# Antibody mutations at the surface of a NifU-domain protein

The target was the NIF system FeS cluster assembly NifU N-terminal domain-containing protein from Lactobacillaceae.

Target sequence: MGLSKLDNLYRQVILEHATHPHHHGSLDDSEKTIELRNPTCGDVLKVELIMANDKVQKVAFSGTGCTISQASASMMTDEIIGKSKEEIEEMVTIFSEMVMGQEIDDDLLGEAAILEGVAQFPARIKCATLAWKAAYQAVNLEN

Starting antibody Fv, with each chain numbered sequentially: VH: QVQLVQSGAEVKKPGASVKVSCKAFGYTFTVFQIHWVRQAPGQGLEWVGWISPKRGKTNYAQKFQGRVTMTRDTSISTAYMELSRLRSDDTAVYYCARRTALFMFFGIWGQGTMVTVSS VL: DIQMTQSPSSVSASVGDRVTIACRASESIIDDLNWYQQRPGKAPQLLIYAASVLHSGVPSRFSGSGSGTDFTLTINSLQPEDFATYYCQQYEGGRATFGGGTKLEIK

Folding the sequences together gives this model.
């Protein structure tokens, strides 16, 4: 498998998520809301959650940002639906290790594992992690 | 219930070794690094090192290099810290703690293991 | 290695007082600074992460602020259970560093 073919596949998936993001918008009756800003590049993301039975029932994200931050948020919302606070902490940890260039178990991140190539671009690591930081903070809000 | 449970207190003579265990409950053991932090009586917190349970990779503070060995047994979700050639100034409470990677904090701590080194 | 300097090393205060504890890093760490509370005879407990985010279950009388090299922990309206030792902590290069601690004692 050539490097250019793999790069093209990753680019297509990332662009699809950035241009047609999943769960983009707001929740009418959001229980948990976190807004974070990446001060380096000016990305702003808002994550909203509704929990049921200690698991994420609904999620939405909104805001402005680069292709990487938008794609990461879209993928994150797909992966955290149905997950508990503890499962999300595990996923956030694995995702962080991946974008830092560490070996991880890809099966635990689903489609978000496509973002592993971000490790080659240190300036984009904070773009990739912003949505996952917001999700972690949101699920841990006290209500 | 996410928790870390450590082995009981130890009394050792100078020159001996001690091995402290830290058993994890309520989460996927292989996902999170386990750090070890010690505290001599009346003193502050001192970082000893970490182990990554999935592959057994370790990183030790320079002060302990050559005297500390960290291991794990993933089949029983347990991390270990062994400190050799003990001296009286190794008397301390030894904590294990789980690191959260994205924010680099220690959110879950064991209860601590008192290790006393005296002649 | 980044050095963390806490001040003061101890402070005496009364219930109801407002207390501020400082932590200074030897080089910029932006907002990757954490605070812990340690009650006598107990393990440390996470209080604040990312300079200013309260950990789950931490009372709102605690707040953190700062960025770069200068960080503060503030306790508004001190309660009896707040008499403890407080540590700041940073993480860089695969290594953690704690401040020297600030012991908060009842006056």

All structures and effects on binding were computed, and none was measured experimentally.

## Heavy-chain Phe32Asn

Phe32, in CDR-H1, rested against the target's helical residues Glu89, Glu90 and Thr93. Replacing it with asparagine was predicted to destabilize the complex. The candidate had no reliable pose, but a small amide probably could not cover the surface that the ring had.

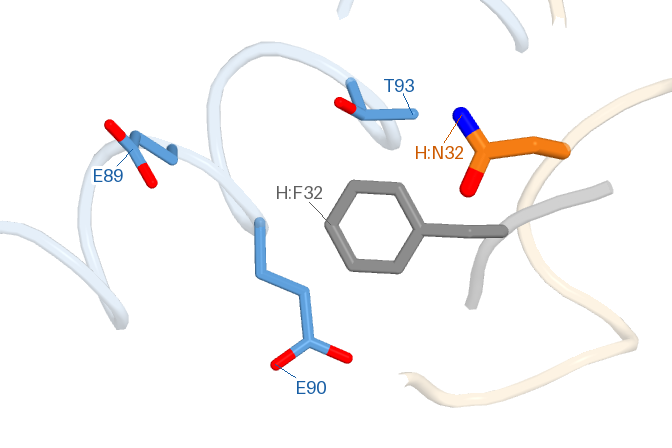
Heavy-chain Phe32Asn, with the old side chain gray, the new one orange, and target Glu89, Glu90 and Thr93 blue. In every panel, a dashed line is a polar contact in that particular model; some don't hold up in repeat predictions, and the text doesn't count them.

## Heavy-chain Val31Ser

Neighboring Val31 touched target Glu90, Thr93 and Ile94. Serine here lowered the predicted stability of the complex. Its contacts were uncertain, though losing valine's nonpolar surface beside Ile94 was a plausible cost.

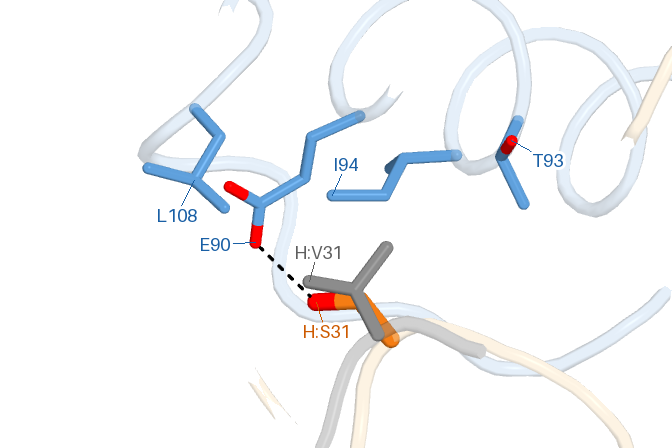
Heavy-chain Val31Ser beside target Glu90, Thr93, Ile94 and Leu108.

## Light-chain Val53Tyr

In CDR-L2, Val53 lay against target Gln137. The tyrosine mutation was predicted to be destabilizing. No dependable arrangement emerged, so poor accommodation of the larger ring was only a possible explanation.

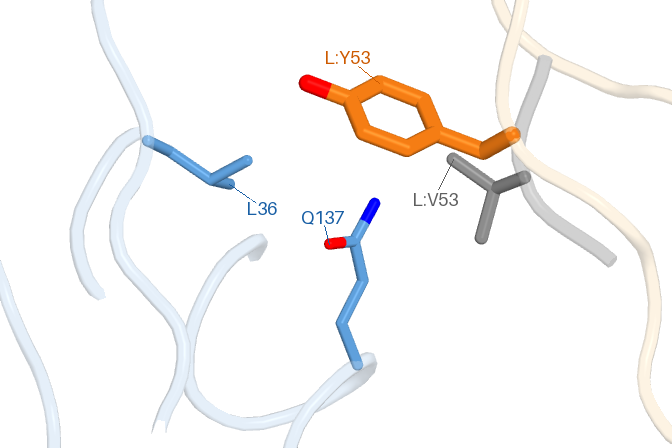
Light-chain Val53Tyr with target Leu36 and Gln137.

## Heavy-chain Leu102Tyr

Leu102 of CDR-H3 nestled among target Val92, Ser96, Thr129, Trp132 and Lys133. With tyrosine, the modeled complex was less stable. The ring could not be placed with confidence, and this helical pocket may have suited a compact, nonpolar side chain better.

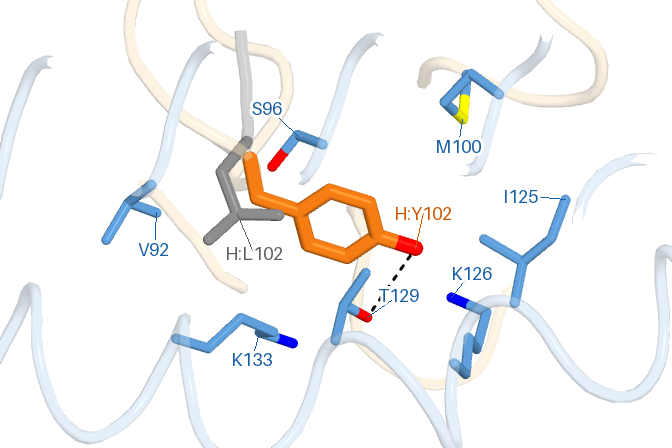
Heavy-chain Leu102Tyr among target Val92, Ser96, Thr129 and Lys133.

## Heavy-chain Val31Phe

This candidate put phenylalanine where Val31 met target Glu90, Thr93 and Ile94. It was predicted to destabilize the complex, and the starting sequence remained the working design. Although the pose was unreliable, the serine and phenylalanine results together suggested a preference for modest size and nonpolar character.

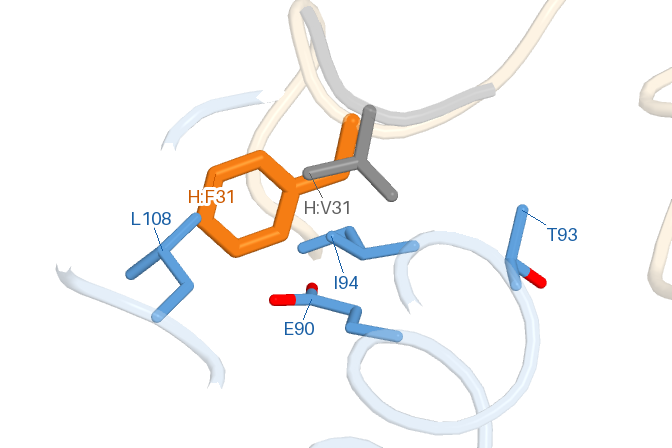
Heavy-chain Val31Phe, overlaid on the working design's pose, with target Glu90, Thr93, Ile94 and Leu108.

## Heavy-chain Arg99Phe

Arg99, in CDR-H3, formed a salt bridge with target Glu97. Phenylalanine was predicted to stabilize the complex greatly, and it entered the working design. The ring made no consistent target contact, although heavy-chain Thr100 gained packing against target Glu89. These contacts did not explain so large a gain. Perhaps the ring supported the loop's shape, or removing water from arginine had cost more than its salt bridge repaid.

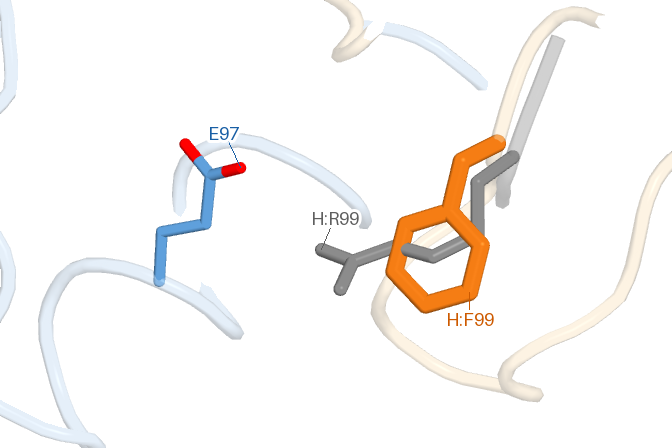
Heavy-chain Arg99Phe with target Glu97.

## Heavy-chain Tyr27Arg

Tyr27 of CDR-H1 leaned on target Glu86. Arginine reduced predicted stability and was not kept. It packed against target Glu90 and formed a salt bridge there, but heavy-chain Thr28 lost its backbone hydrogen bond to that glutamate, and heavy-chain Thr100 lost its packing against target Glu89. The new charge pair apparently displaced more useful interactions.

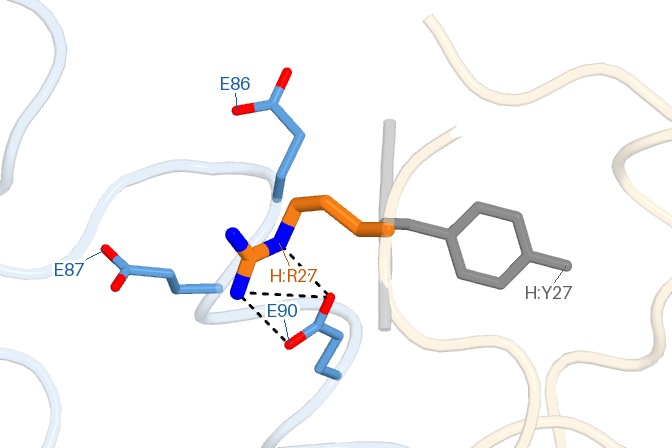
Heavy-chain Tyr27Arg near target Glu86, Glu87 and Glu90.

## Heavy-chain Ala101Asp

Ala101, in CDR-H3, only grazed target Thr93, Ser96 and Glu97. The prediction for aspartate was strong destabilization. It hydrogen-bonded to Ser96 but brought a negative charge close to Glu97, making repulsion a likely cause. Heavy-chain Phe103 gained contact with target Gln137, while heavy-chain Thr100 and Leu102 lost their holds on target Glu89 and Trp132, respectively.

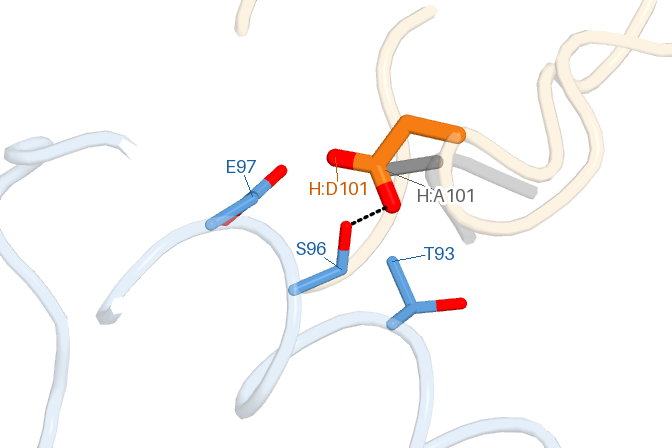
Heavy-chain Ala101Asp beside target Thr93, Ser96 and Glu97.

## Heavy-chain Arg98Tyr

In the working design, Arg98 of CDR-H3 made salt bridges with target Glu86 and Glu89. Tyrosine was predicted to destabilize the complex severely. There was no trustworthy pose to inspect, but removing a positive charge from this acidic patch probably contributed.

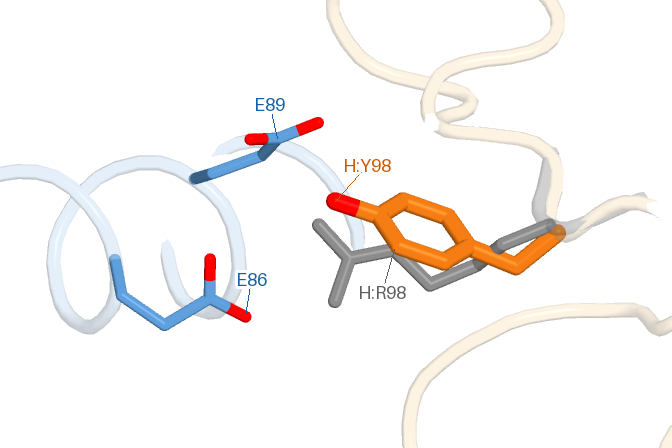
Heavy-chain Arg98Tyr, overlaid on the working design's pose, with target Glu86 and Glu89.

## Heavy-chain Phe105Met

Phe105, also in CDR-H3, sat against target Tyr136. Methionine left predicted stability essentially unchanged, so phenylalanine stayed. The new side chain still touched Tyr136, and light-chain Ile30 picked up a contact with target Pro39. Nonpolar packing seemed sufficient here, with or without a ring.

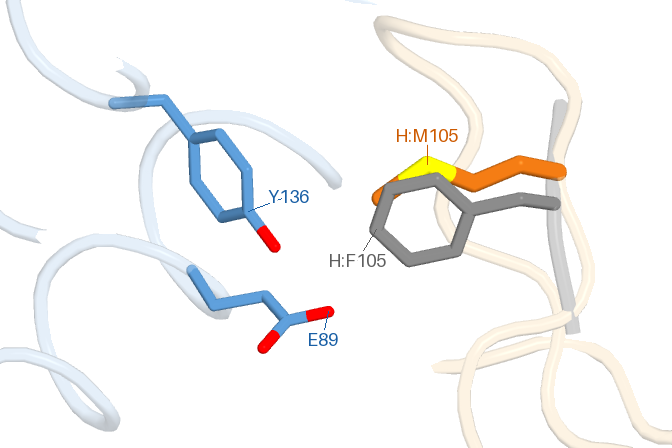
Heavy-chain Phe105Met with target Glu89 and Tyr136.

## Heavy-chain Phe32Arg

Here arginine replaced the ring covering target Glu89, Glu90 and Thr93. A large loss of predicted stability followed, and the new contacts could not be assigned reliably. Together with the asparagine result, this suggested that the ring's packing mattered more than a polar or charged partner for the glutamates, whose side chains also offer nonpolar carbon surface.

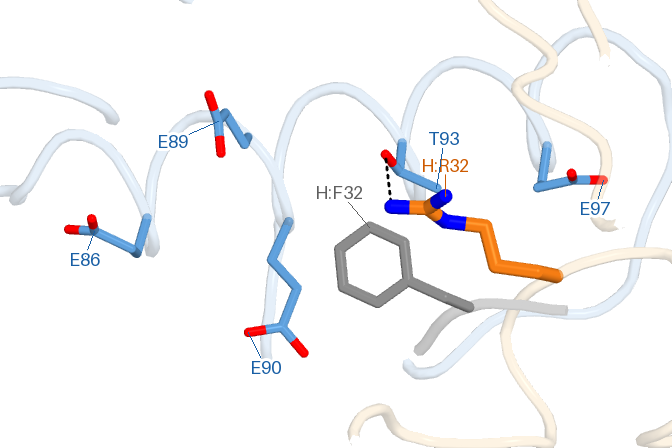
Heavy-chain Phe32Arg with target Glu86, Glu89, Glu90, Thr93 and Glu97.

## Heavy-chain Lys54Tyr

Lys54, in CDR-H2, touched Asp105 in a target loop. Tyrosine was predicted to stabilize the complex substantially and joined Phe99 in the working design. It lay across target Glu103, Ile104 and Asp105. Heavy-chain Lys57 also gained a hydrogen bond to target Gln102, and heavy-chain Ala101 settled against target Glu97. Broader coverage of the loop probably outweighed the lost positive charge.

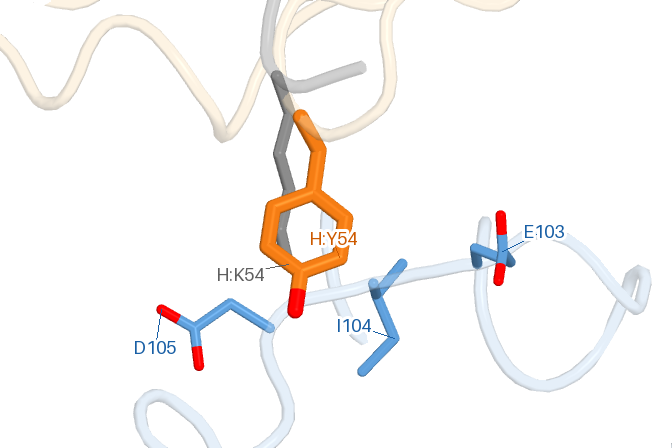
Heavy-chain Lys54Tyr beside target Glu103, Ile104 and Asp105.

## Heavy-chain Thr100Gln

Thr100 of CDR-H3 both packed against and hydrogen-bonded to target Glu89. Glutamine stabilized the modeled complex and was carried forward. It kept both interactions, while heavy-chain Ala101 gained a backbone hydrogen bond to target Ser96 and heavy-chain Arg98 lost its salt bridge to Glu89. The longer side chain may have let the loop sit more favorably.

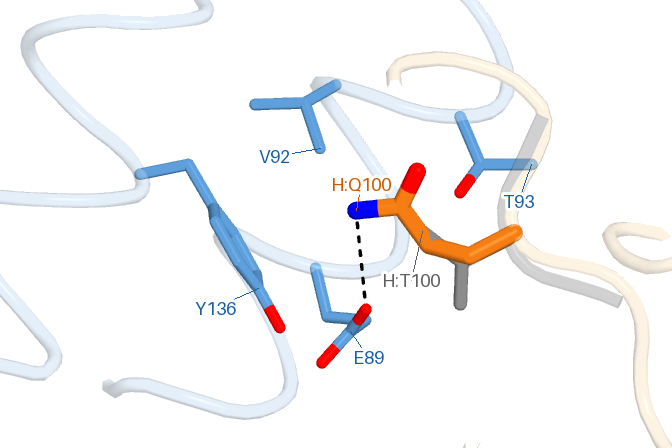
Heavy-chain Thr100Gln among target Glu89, Val92, Thr93 and Tyr136.

## Heavy-chain Ala101Thr

Ala101 now touched target Glu97 and made a backbone hydrogen bond to target Ser96. Threonine made little difference to predicted stability and was not adopted. It contacted target Ser96, Glu97 and Met100, hydrogen-bonding to Glu97. On the heavy chain, Gln33 reached target Glu97, Arg98 regained its bridge to target Glu89, and Gln100 traded packing against Glu89 for a hydrogen bond to target Thr93. The gains and losses apparently balanced.

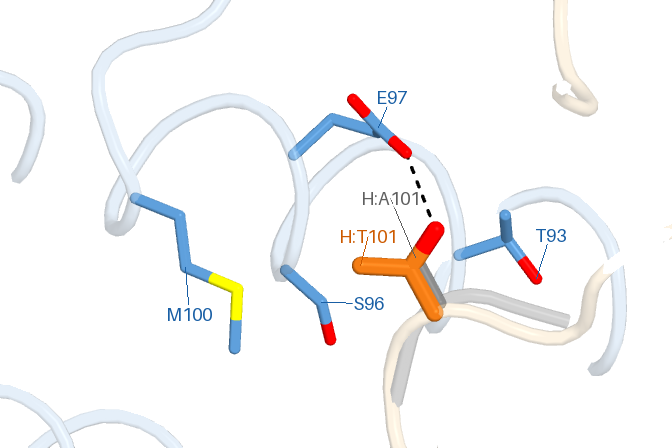
Heavy-chain Ala101Thr with target Thr93, Ser96, Glu97 and Met100.

## Heavy-chain Arg55Ser

Arg55 of CDR-H2 rested against target Glu103. The serine mutation was predicted to be roughly neutral, and arginine stayed. Serine still touched Glu103, suggesting that the charge was dispensable. Heavy-chain Lys57 and Gln100 lost their hydrogen bonds to the target, perhaps offset by heavy-chain Arg98 bridging to target Glu89 and heavy-chain Phe103 reaching target Gln137.

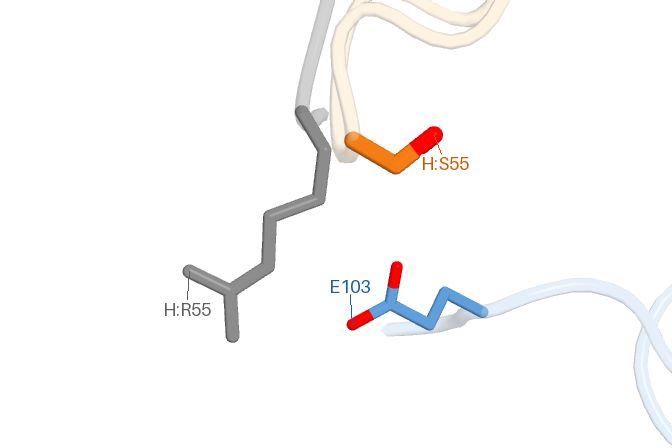
Heavy-chain Arg55Ser beside target Glu103.

## The resulting design and the target's preferences

The best design combined heavy-chain Lys54Tyr, Arg99Phe and Thr100Gln. Its interface was modeled with confidence, and its complex was predicted to be far more stable than the starting one.

Final sequence: VH: QVQLVQSGAEVKKPGASVKVSCKAFGYTFTVFQIHWVRQAPGQGLEWVGWISPYRGKTNYAQKFQGRVTMTRDTSISTAYMELSRLRSDDTAVYYCARFQALFMFFGIWGQGTMVTVSS VL: DIQMTQSPSSVSASVGDRVTIACRASESIIDDLNWYQQRPGKAPQLLIYAASVLHSGVPSRFSGSGSGTDFTLTINSLQPEDFATYYCQQYEGGRATFGGGTKLEIK

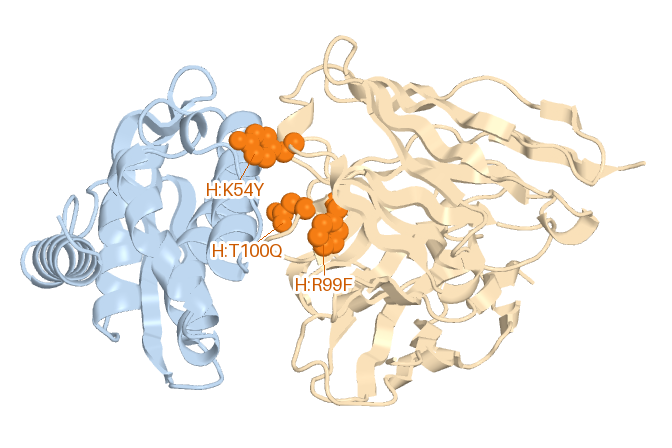
The whole final complex, with the target pale blue, the antibody pale orange and the mutated side chains as orange spheres.

Although the site was acidic, the predictions mostly favored well-fitted packing. On the heavy chain, that meant valine at 31 and phenylalanine at 32 against the helix bearing target Thr93, leucine at 102 in the pocket by target Trp132, and tyrosine at 54 across the target's Glu103–Asp105 loop. Heavy-chain 105 accepted phenylalanine or methionine, while 99 favored phenylalanine over arginine without steady target contact.

The favored polar anchors were heavy-chain Arg98 near target Glu86 and heavy-chain Gln100 at target Glu89. Heavy-chain 101 suited a small, uncharged residue, and 55 tolerated losing its charge.

The predictions argued against aspartate beside target Glu97, bulky rings at heavy-chain 31 and 102 or light-chain 53, and small polar replacements at heavy-chain 31 and 32. They also disfavored arginine at heavy-chain 27 and 32, where nearby target glutamates were not enough to make a positive charge useful.